The target was a TF-B3 domain-containing protein from Camelineae.

Target sequence: MVDTELYPDKPFDADSPWNILITLTPSDIGLSNMITFPKEIVENKMLPFLPDNFIGYLDFFDFDTEVVTTLTVKEDADGNFQFHGWSMVLQRKNYKTGDIIGFWSDAYNSRFNFQLLMIA

Starting minibinder sequence: MLEFDPNAVYKILKHSVKSSKPSKKDFFKFVDDFSERFIKRVLELLEENLGITSPSALEEFKEQLRPLLREAAKRIYKELFEQ

Structure prediction before any mutation:
Amino acid sequence: MVDTELYPDKPFDADSPWNILITLTPSDIGLSNMITFPKEIVENKMLPFLPDNFIGYLDFFDFDTEVVTTLTVKEDADGNFQFHGWSMVLQRKNYKTGDIIGFWSDAYNSRFNFQLLMIA
Amino acid sequence: MLEFDPNAVYKILKHSVKSSKPSKKDFFKFVDDFSERFIKRVLELLEENLGITSPSALEEFKEQLRPLLREAAKRIYKELFEQ
């Protein structure tokens, strides 16, 4: 008898997760400490969901380990976006080149969620 | 040999169940409805993002997902209702 539904999270919608699929490259799993997202993906699928006062940090919730990792956003010379701090995620789970991670926004929790979706 | 991660399927279904809170009576109907939408969504993403358009390849992925969803559903049912 506990009422935990006074302010529930947005119901999970099977039609909306993994709208961002990233296939891991050797750079994404190496010593770079970053994962790179193409500019078009960031502009179309991430920026619209950022807070109005965005200051270059994003929380990423790992659905597999249930750990939040805060990453620093930097734009590269080609307009792609680098999320720095990624090595912390790599330490918690073995990833390989060719594995596919799905990402999606979670406005209720002010974060992005992700999980290892497919294994190479 | 790209394959779905069974843990990913379980976690997604579990989060959906925790959010929607289907009754014991309606649990498997909820799972069937979720599974239909989930499979459709995943196949759309494979086509759009990975260029996988072969009907036989898409059918193989669908046939991977069905047993994973069934096993996840059985596990979650036991966790919620058979304590």

All structures, and all judgments of whether a mutation helped, hurt or preserved binding, came from computation rather than measurement.

## Round 1: A8E

The binder mutation A8E was predicted to destabilize the complex. In the first helix, A8 had rested against target Q115 and hydrogen bonded to it through the backbone. Glutamate kept that bond and added a salt bridge to target K93, another bond to Q115 and packing on L116, but brought its negative charge close to target D64.

Nearby, binder D5 lost its backbone pairing with target L117, binder I12 left target F63, and binder K11 switched from target E66 to D64. Repulsion and added bulk probably outweighed the new bonds. The starting design remained the current lead.

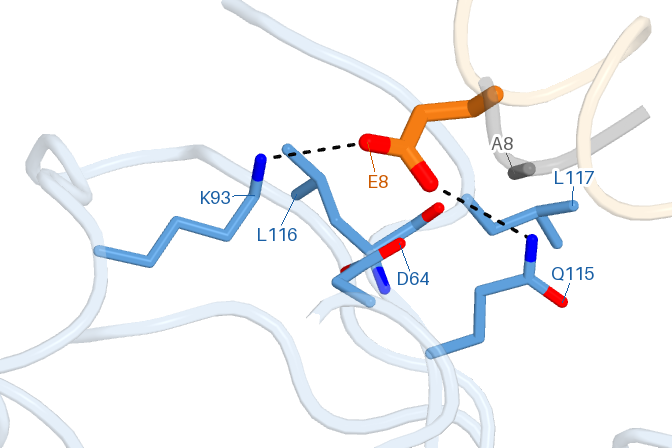
Binder mutation A8E near target D64, K93, Q115 and L116, with the old side chain in gray, the new one in orange and target residues in blue. The close-ups each come from a single predicted structure, whose polar contacts are dashed; some don't hold up in repeat predictions, and the text doesn't count them.

## Round 2: H15V and L50V

Together, H15V and L50V left predicted binding about the same. In the first helix, valine retained the packing of H15 on target F63 and also reached F12. At position 50, in the second helix, valine touched target I100 as leucine had. Smaller nonpolar side chains seemed adequate for these hydrophobic contacts, but the pair was not adopted.

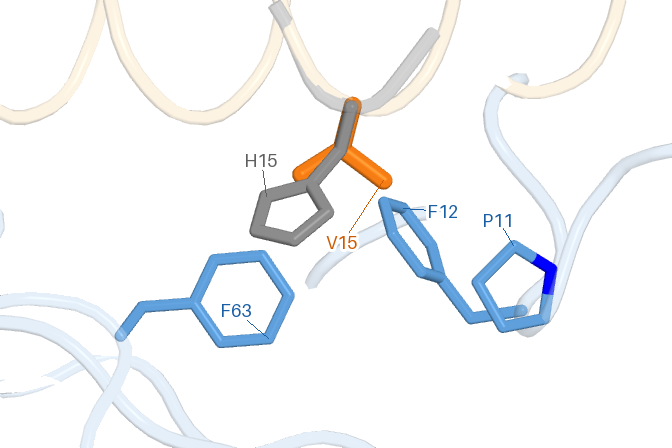
Binder mutation H15V beside target P11, F12 and F63.

## Round 3: F38H and L50E

A design carrying F38H and L50E, both in the second helix, was predicted to bind worse and was set aside. Histidine still packed on target W18, while glutamate stayed against target I100 and added a hydrogen bond to T23. Both mutations put polar groups against hydrophobic partners, where shedding water can cost more than a hydrogen bond repays. Either could have caused the decline.

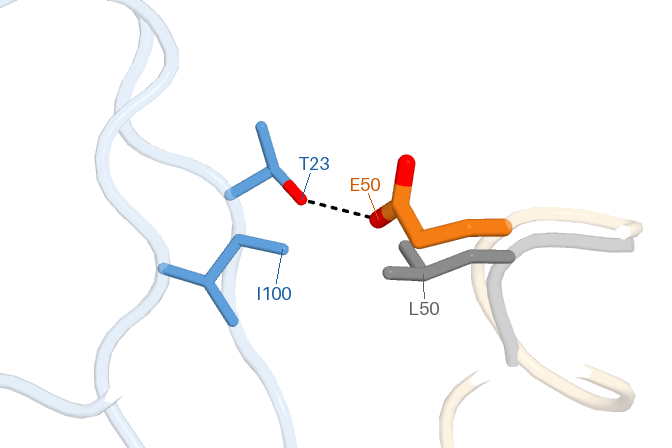
Binder mutation L50E with target T23 and I100.

## Round 4: R37Q and F38L

The combination of R37Q and F38L was predicted to bind more tightly. Binder R37 had only grazed the target loop at D13, A14 and D15, and glutamine made no consistent contact in its place. Next door, leucine packed on target W18 as phenylalanine had. Leucine may have fitted the tryptophan more comfortably, but the contacts did not explain the gain or show which mutation supplied it. This design became the current lead.

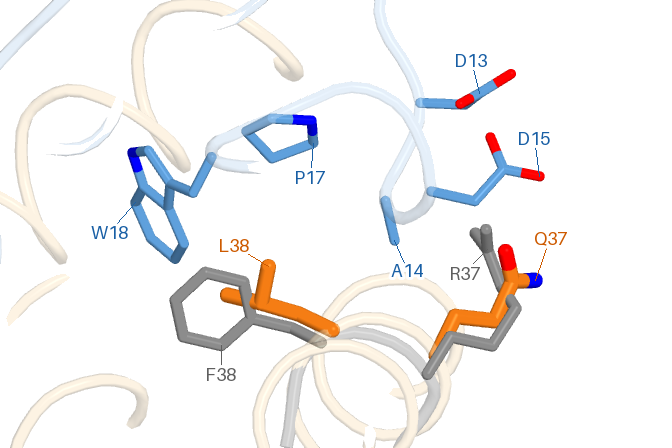
Binder mutations R37Q and F38L near target D13, A14, D15, P17 and W18.

## Round 5: L2Y and L38W

Introducing L2Y and L38W gave a design far inferior by the score. In the binder's N-terminal loop, tyrosine kept the contacts of L2 with target I100, M118 and A120, and added packing on I119 and a hydrogen bond to the backbone of G98. Tryptophan at position 38 still met target W18, but binder A8 lost contact with target L117. One or both larger rings may have disturbed the seating of the binder, and neither was kept.

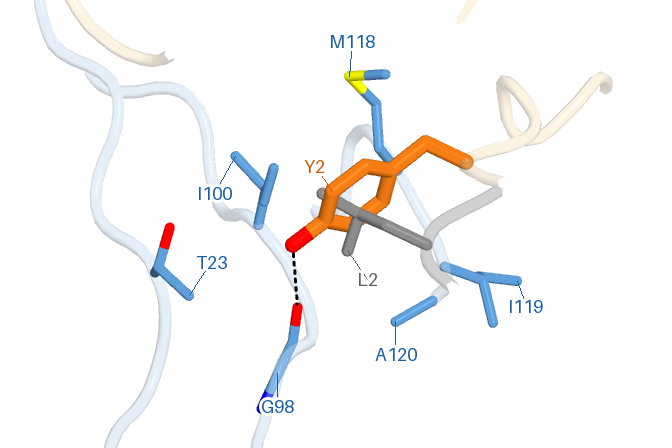
Binder mutation L2Y among target G98, I100, M118, I119 and A120.

## Round 6: N49Q

N49Q was predicted to stabilize the complex. Asparagine at this site in the second helix had simply packed on target L21. Glutamine preserved that contact and formed hydrogen bonds to the backbone of target N19 and L21. Its extra methylene group apparently gave the amide enough reach to engage the strand. The mutation joined R37Q and F38L in the current lead.

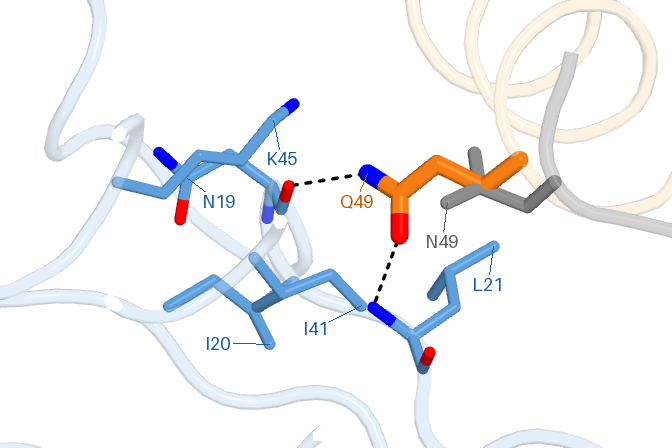
Binder mutation N49Q beside target N19, I20 and L21.

## Round 7: F4W and D5N

With F4W and D5N in the N-terminal loop, predicted binding was essentially unchanged. Tryptophan covered target L117 and M118 as phenylalanine had. Asparagine preserved the backbone pairing with target L117 and added a hydrogen bond to the backbone of L116. Elsewhere, losses included the salt bridge from binder K11 to target E66 and the packing of binder L46 on target M118. Gains and losses may have balanced, and the current lead stood.

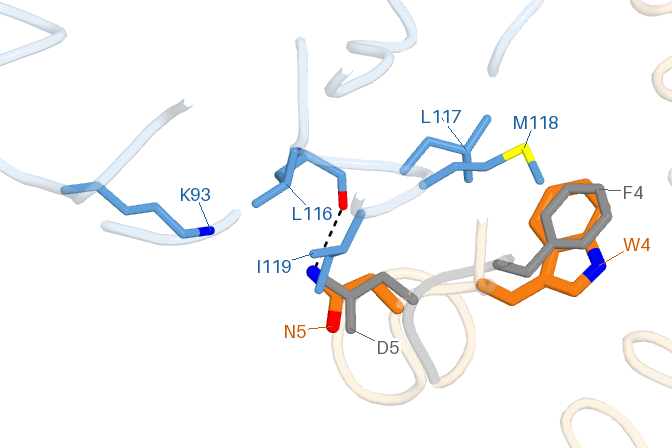
Binder mutations F4W and D5N along target L116, L117, M118 and I119.

## Round 8: R41Q

R41Q made little difference to the score and was not retained. In the current lead, this arginine in the second helix packed on target F12. Glutamine instead hydrogen bonded to target S16, and the salt bridge between binder K11 and target E66 disappeared. The binder did not appear to need a positive charge at position 41.

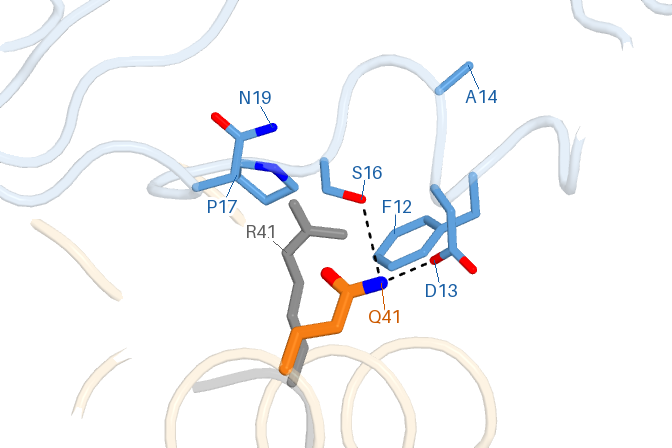
Binder mutation R41Q near target F12, A14 and S16.

## Round 9: V42Q

The V42Q variant was predicted to bind about as well as the current lead, which stayed in place. Glutamine maintained the valine's packing on target W18 and added a hydrogen bond to that residue's backbone, while binder K11 again lost target E66. The new bond may only have repaid the cost of placing an amide beside a hydrophobic surface.

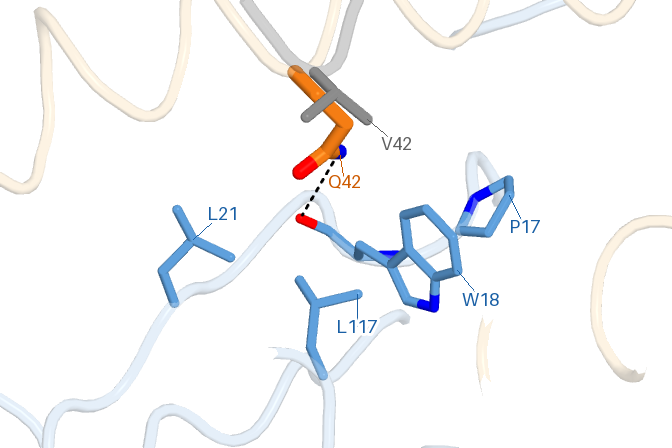
Binder mutation V42Q with target P17, W18 and L21.

## Round 10: E3K and R41Q

Pairing E3K with R41Q also left the score about level. Despite the charge reversal, binder residue 3 kept its hydrogen bond with target I119, which joined backbone to backbone and so needed no particular side chain. Binder Q41 traded packing on target F12 for bonds to S16 and the backbone of P17, and the salt bridge to target E66 was absent. Neither mutation was carried forward.

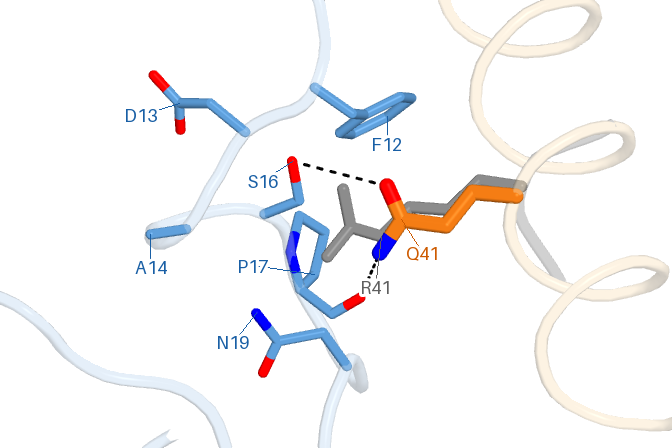
Binder mutation R41Q with target F12, S16 and P17.

## Round 11: F4L

F4L was predicted to bind far more weakly and was discarded. Leucine still touched target L117 and M118, although binder K11 lost a hydrogen bond to the backbone of target F63. The contacts alone did not account for so large a drop. Since tryptophan had been tolerated alongside D5N, position 4 probably needed the broad, flat surface of an aromatic ring.

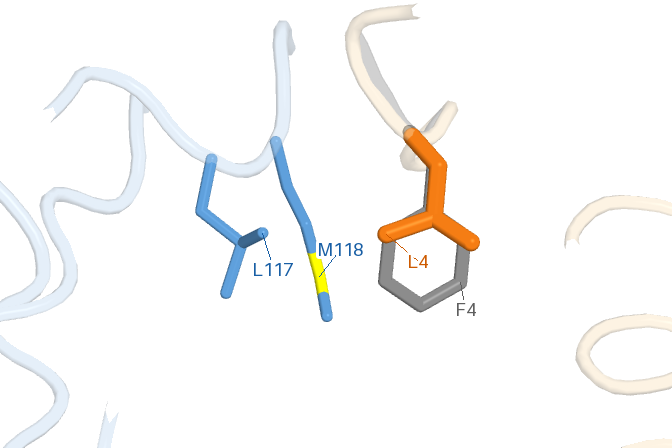
Binder mutation F4L against target L117 and M118.

## Round 12: F4Y

Tyrosine at the same position, F4Y, was predicted to bind worse than the current lead. The ring remained on target M118 but no longer packed on L117, and binder K11 lost its salt bridge to target E66. Aromatic character was apparently not enough: the added hydroxyl may have been hard to accommodate in this nonpolar site. Phenylalanine was retained.

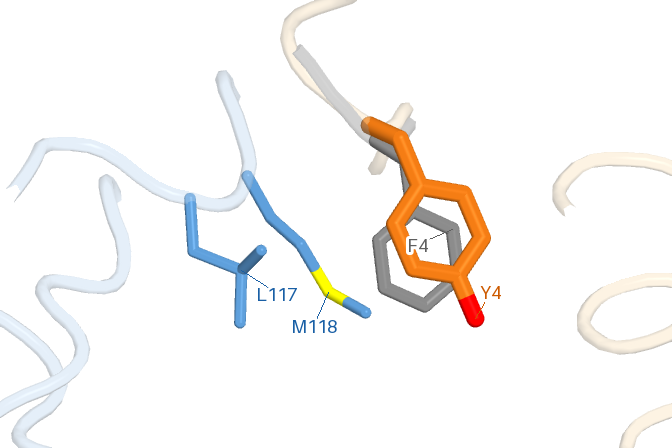
Binder mutation F4Y against target L117 and M118.

## Round 13: R41Q and V42Q

Combining R41Q and V42Q produced no appreciable change in predicted binding. Binder Q41 kept the packing on target F12 and bonded to S16 and the backbone of P17. Binder Q42 packed on target W18 without the hydrogen bond it had made alone, and the salt bridge to target E66 was again missing. Two individually neutral mutations were thus neutral together, and the current lead held.

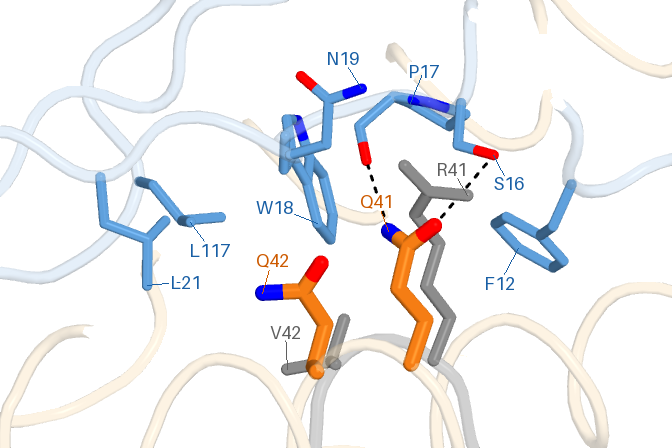
Binder mutations R41Q and V42Q near target F12, S16, P17 and W18.

## Round 14: E3D and F61L

The double mutant with E3D and F61L was inferior by the score and was dropped. Aspartate preserved the backbone bond with target I119. In the third helix, however, F61 had packed on target M118, which leucine scarcely reached. That loss of hydrophobic cover was the likelier cause, though the two mutations were not tested separately.

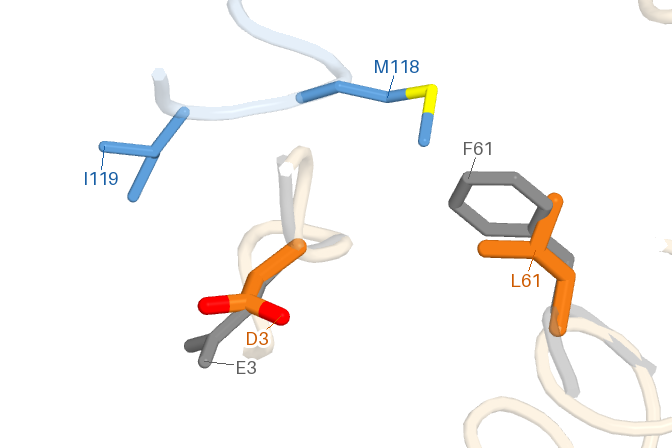
Binder mutations E3D and F61L with target M118 and I119.

## Round 15: E3Q and F30N

E3Q with F30N was predicted to bind far worse, and the pair was rejected. The binder could not be placed reliably on the target, so no new contacts could be read. Previously, E3 had paired with the backbone of target I119, whereas F30, in the second helix, had no consistent target partner. The phenylalanine may have supported the binder's own fold, a role for which a small polar residue is poorly suited, but this remained conjecture.

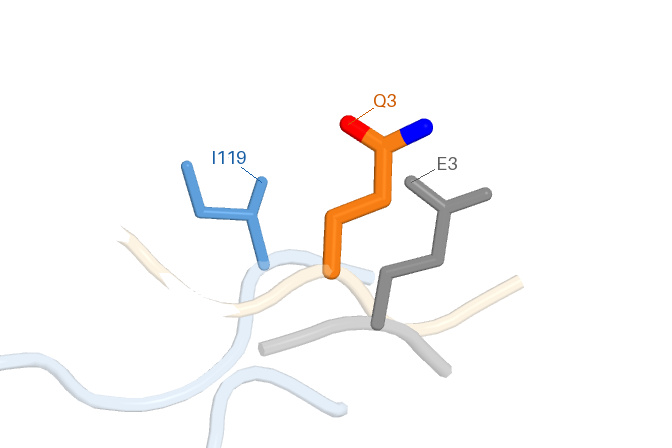
Binder mutation E3Q and target I119.

## Round 16: A8G and L45I

A8G and L45I together were predicted to destabilize the complex greatly. Glycine lost the packing of A8 on target Q115 and L117, making only a backbone hydrogen bond to Q115. At binder position 45, isoleucine touched target W18 and L21 rather than N19. Binder D5 also came near the like charge of target D64, and binder I12 lost target P17.

Glycine removes a methyl group and tends to weaken helices, while isoleucine branches close to the backbone. Either change could have unsettled the fit, and both were left behind.

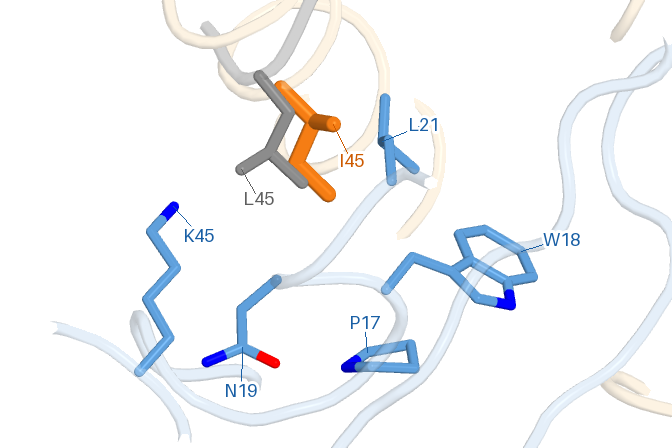
Binder mutation L45I among target W18, N19 and L21.

## Round 17: E3M

Predicted binding was indifferent to E3M, and the current lead was kept. Methionine made the same backbone hydrogen bond with target I119 as glutamate. As lysine had already suggested, this position seemed to contribute mainly through its main chain.

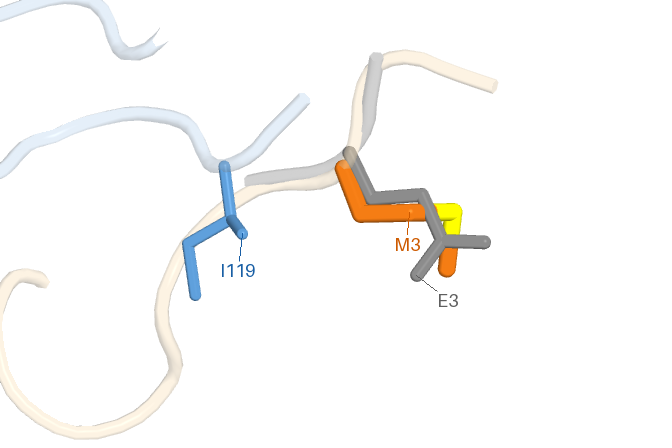
Binder mutation E3M beside target I119.

## Round 18: I12T

The single mutation I12T was predicted to bind much more weakly. From the first helix, isoleucine had nestled among target P17, W18, F63 and W104. Threonine retained only the W18 contact and formed a hydrogen bond to Q115. A smaller, polar side chain probably left this largely aromatic pocket underfilled, at a cost the new bond could not cover. Isoleucine stayed.

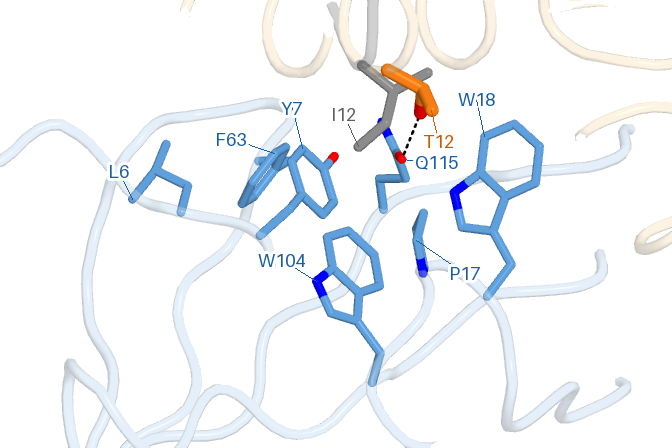
Binder mutation I12T among target P17, W18, F63, W104 and Q115.

## Round 19: E3T and F30L

With E3T and F30L, the design was predicted to bind worse and was not adopted. Threonine kept the backbone bond with target I119, and leucine, like F30, had no consistent target contact. The interface offered no clear explanation. The decline was milder than with E3Q and F30N, which would fit a structural role for a large hydrophobic residue at position 30, although that position was never changed alone.

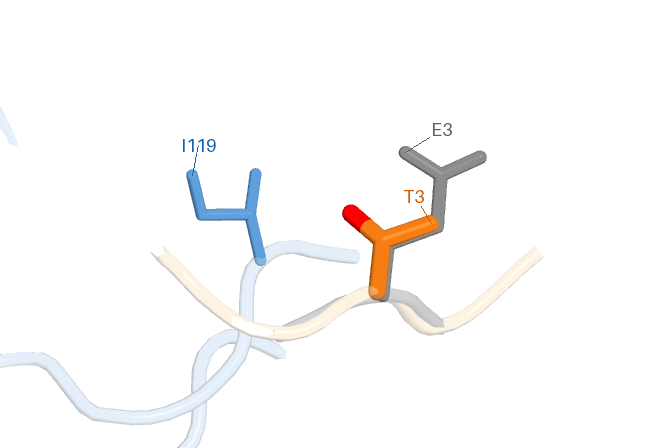
Binder mutation E3T beside target I119.

## The resulting design

The best design overall came from round 6. It carried R37Q, F38L and N49Q, had a confidently modelled interface, and was predicted to bind far better than the starting design.

Final sequence: MLEFDPNAVYKILKHSVKSSKPSKKDFFKFVDDFSEQLIKRVLELLEEQLGITSPSALEEFKEQLRPLLREAAKRIYKELFEQ

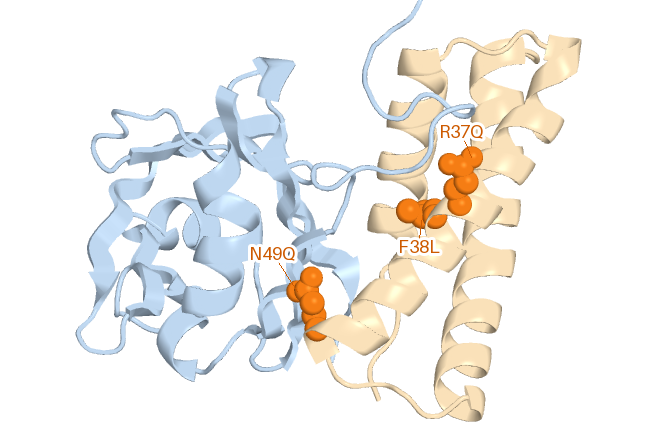
The whole final complex, with the target in pale blue, the binder in pale orange and the side chains that differ from the start as orange spheres.

Against this target, the predictions favored well-fitted nonpolar side chains at two sites. The pocket formed by target P17, W18, F63 and W104 suited isoleucine at binder position 12, with L38 and V42 also covering W18. The strand bearing target L117 and M118 suited phenylalanine at position 4, with L2, L46 and F61 also packing on M118 and a small alanine at position 8 against Q115 and L117.

The favored polar contacts were chiefly with the target's backbone. Binder residues 3 and 5 paired with target I119 and L117, and glutamine at position 49 reached N19 and L21, the only predicted gain traced to a single mutation. Binder positions 3, 41 and 42 accepted some substitutions, and the salt bridge to target E66 appeared dispensable.

The predictions disfavored a smaller, polar residue at binder position 12, leucine or tyrosine at position 4, and a negative charge at position 8 near target D64. Paired mutations also argued, less directly, against glycine at 8, extra bulk at 2 or 38, polar groups at 38 or 50, and replacing F30 or F61. Extra hydrogen bonds generally brought no predicted benefit when they came at the expense of hydrophobic packing.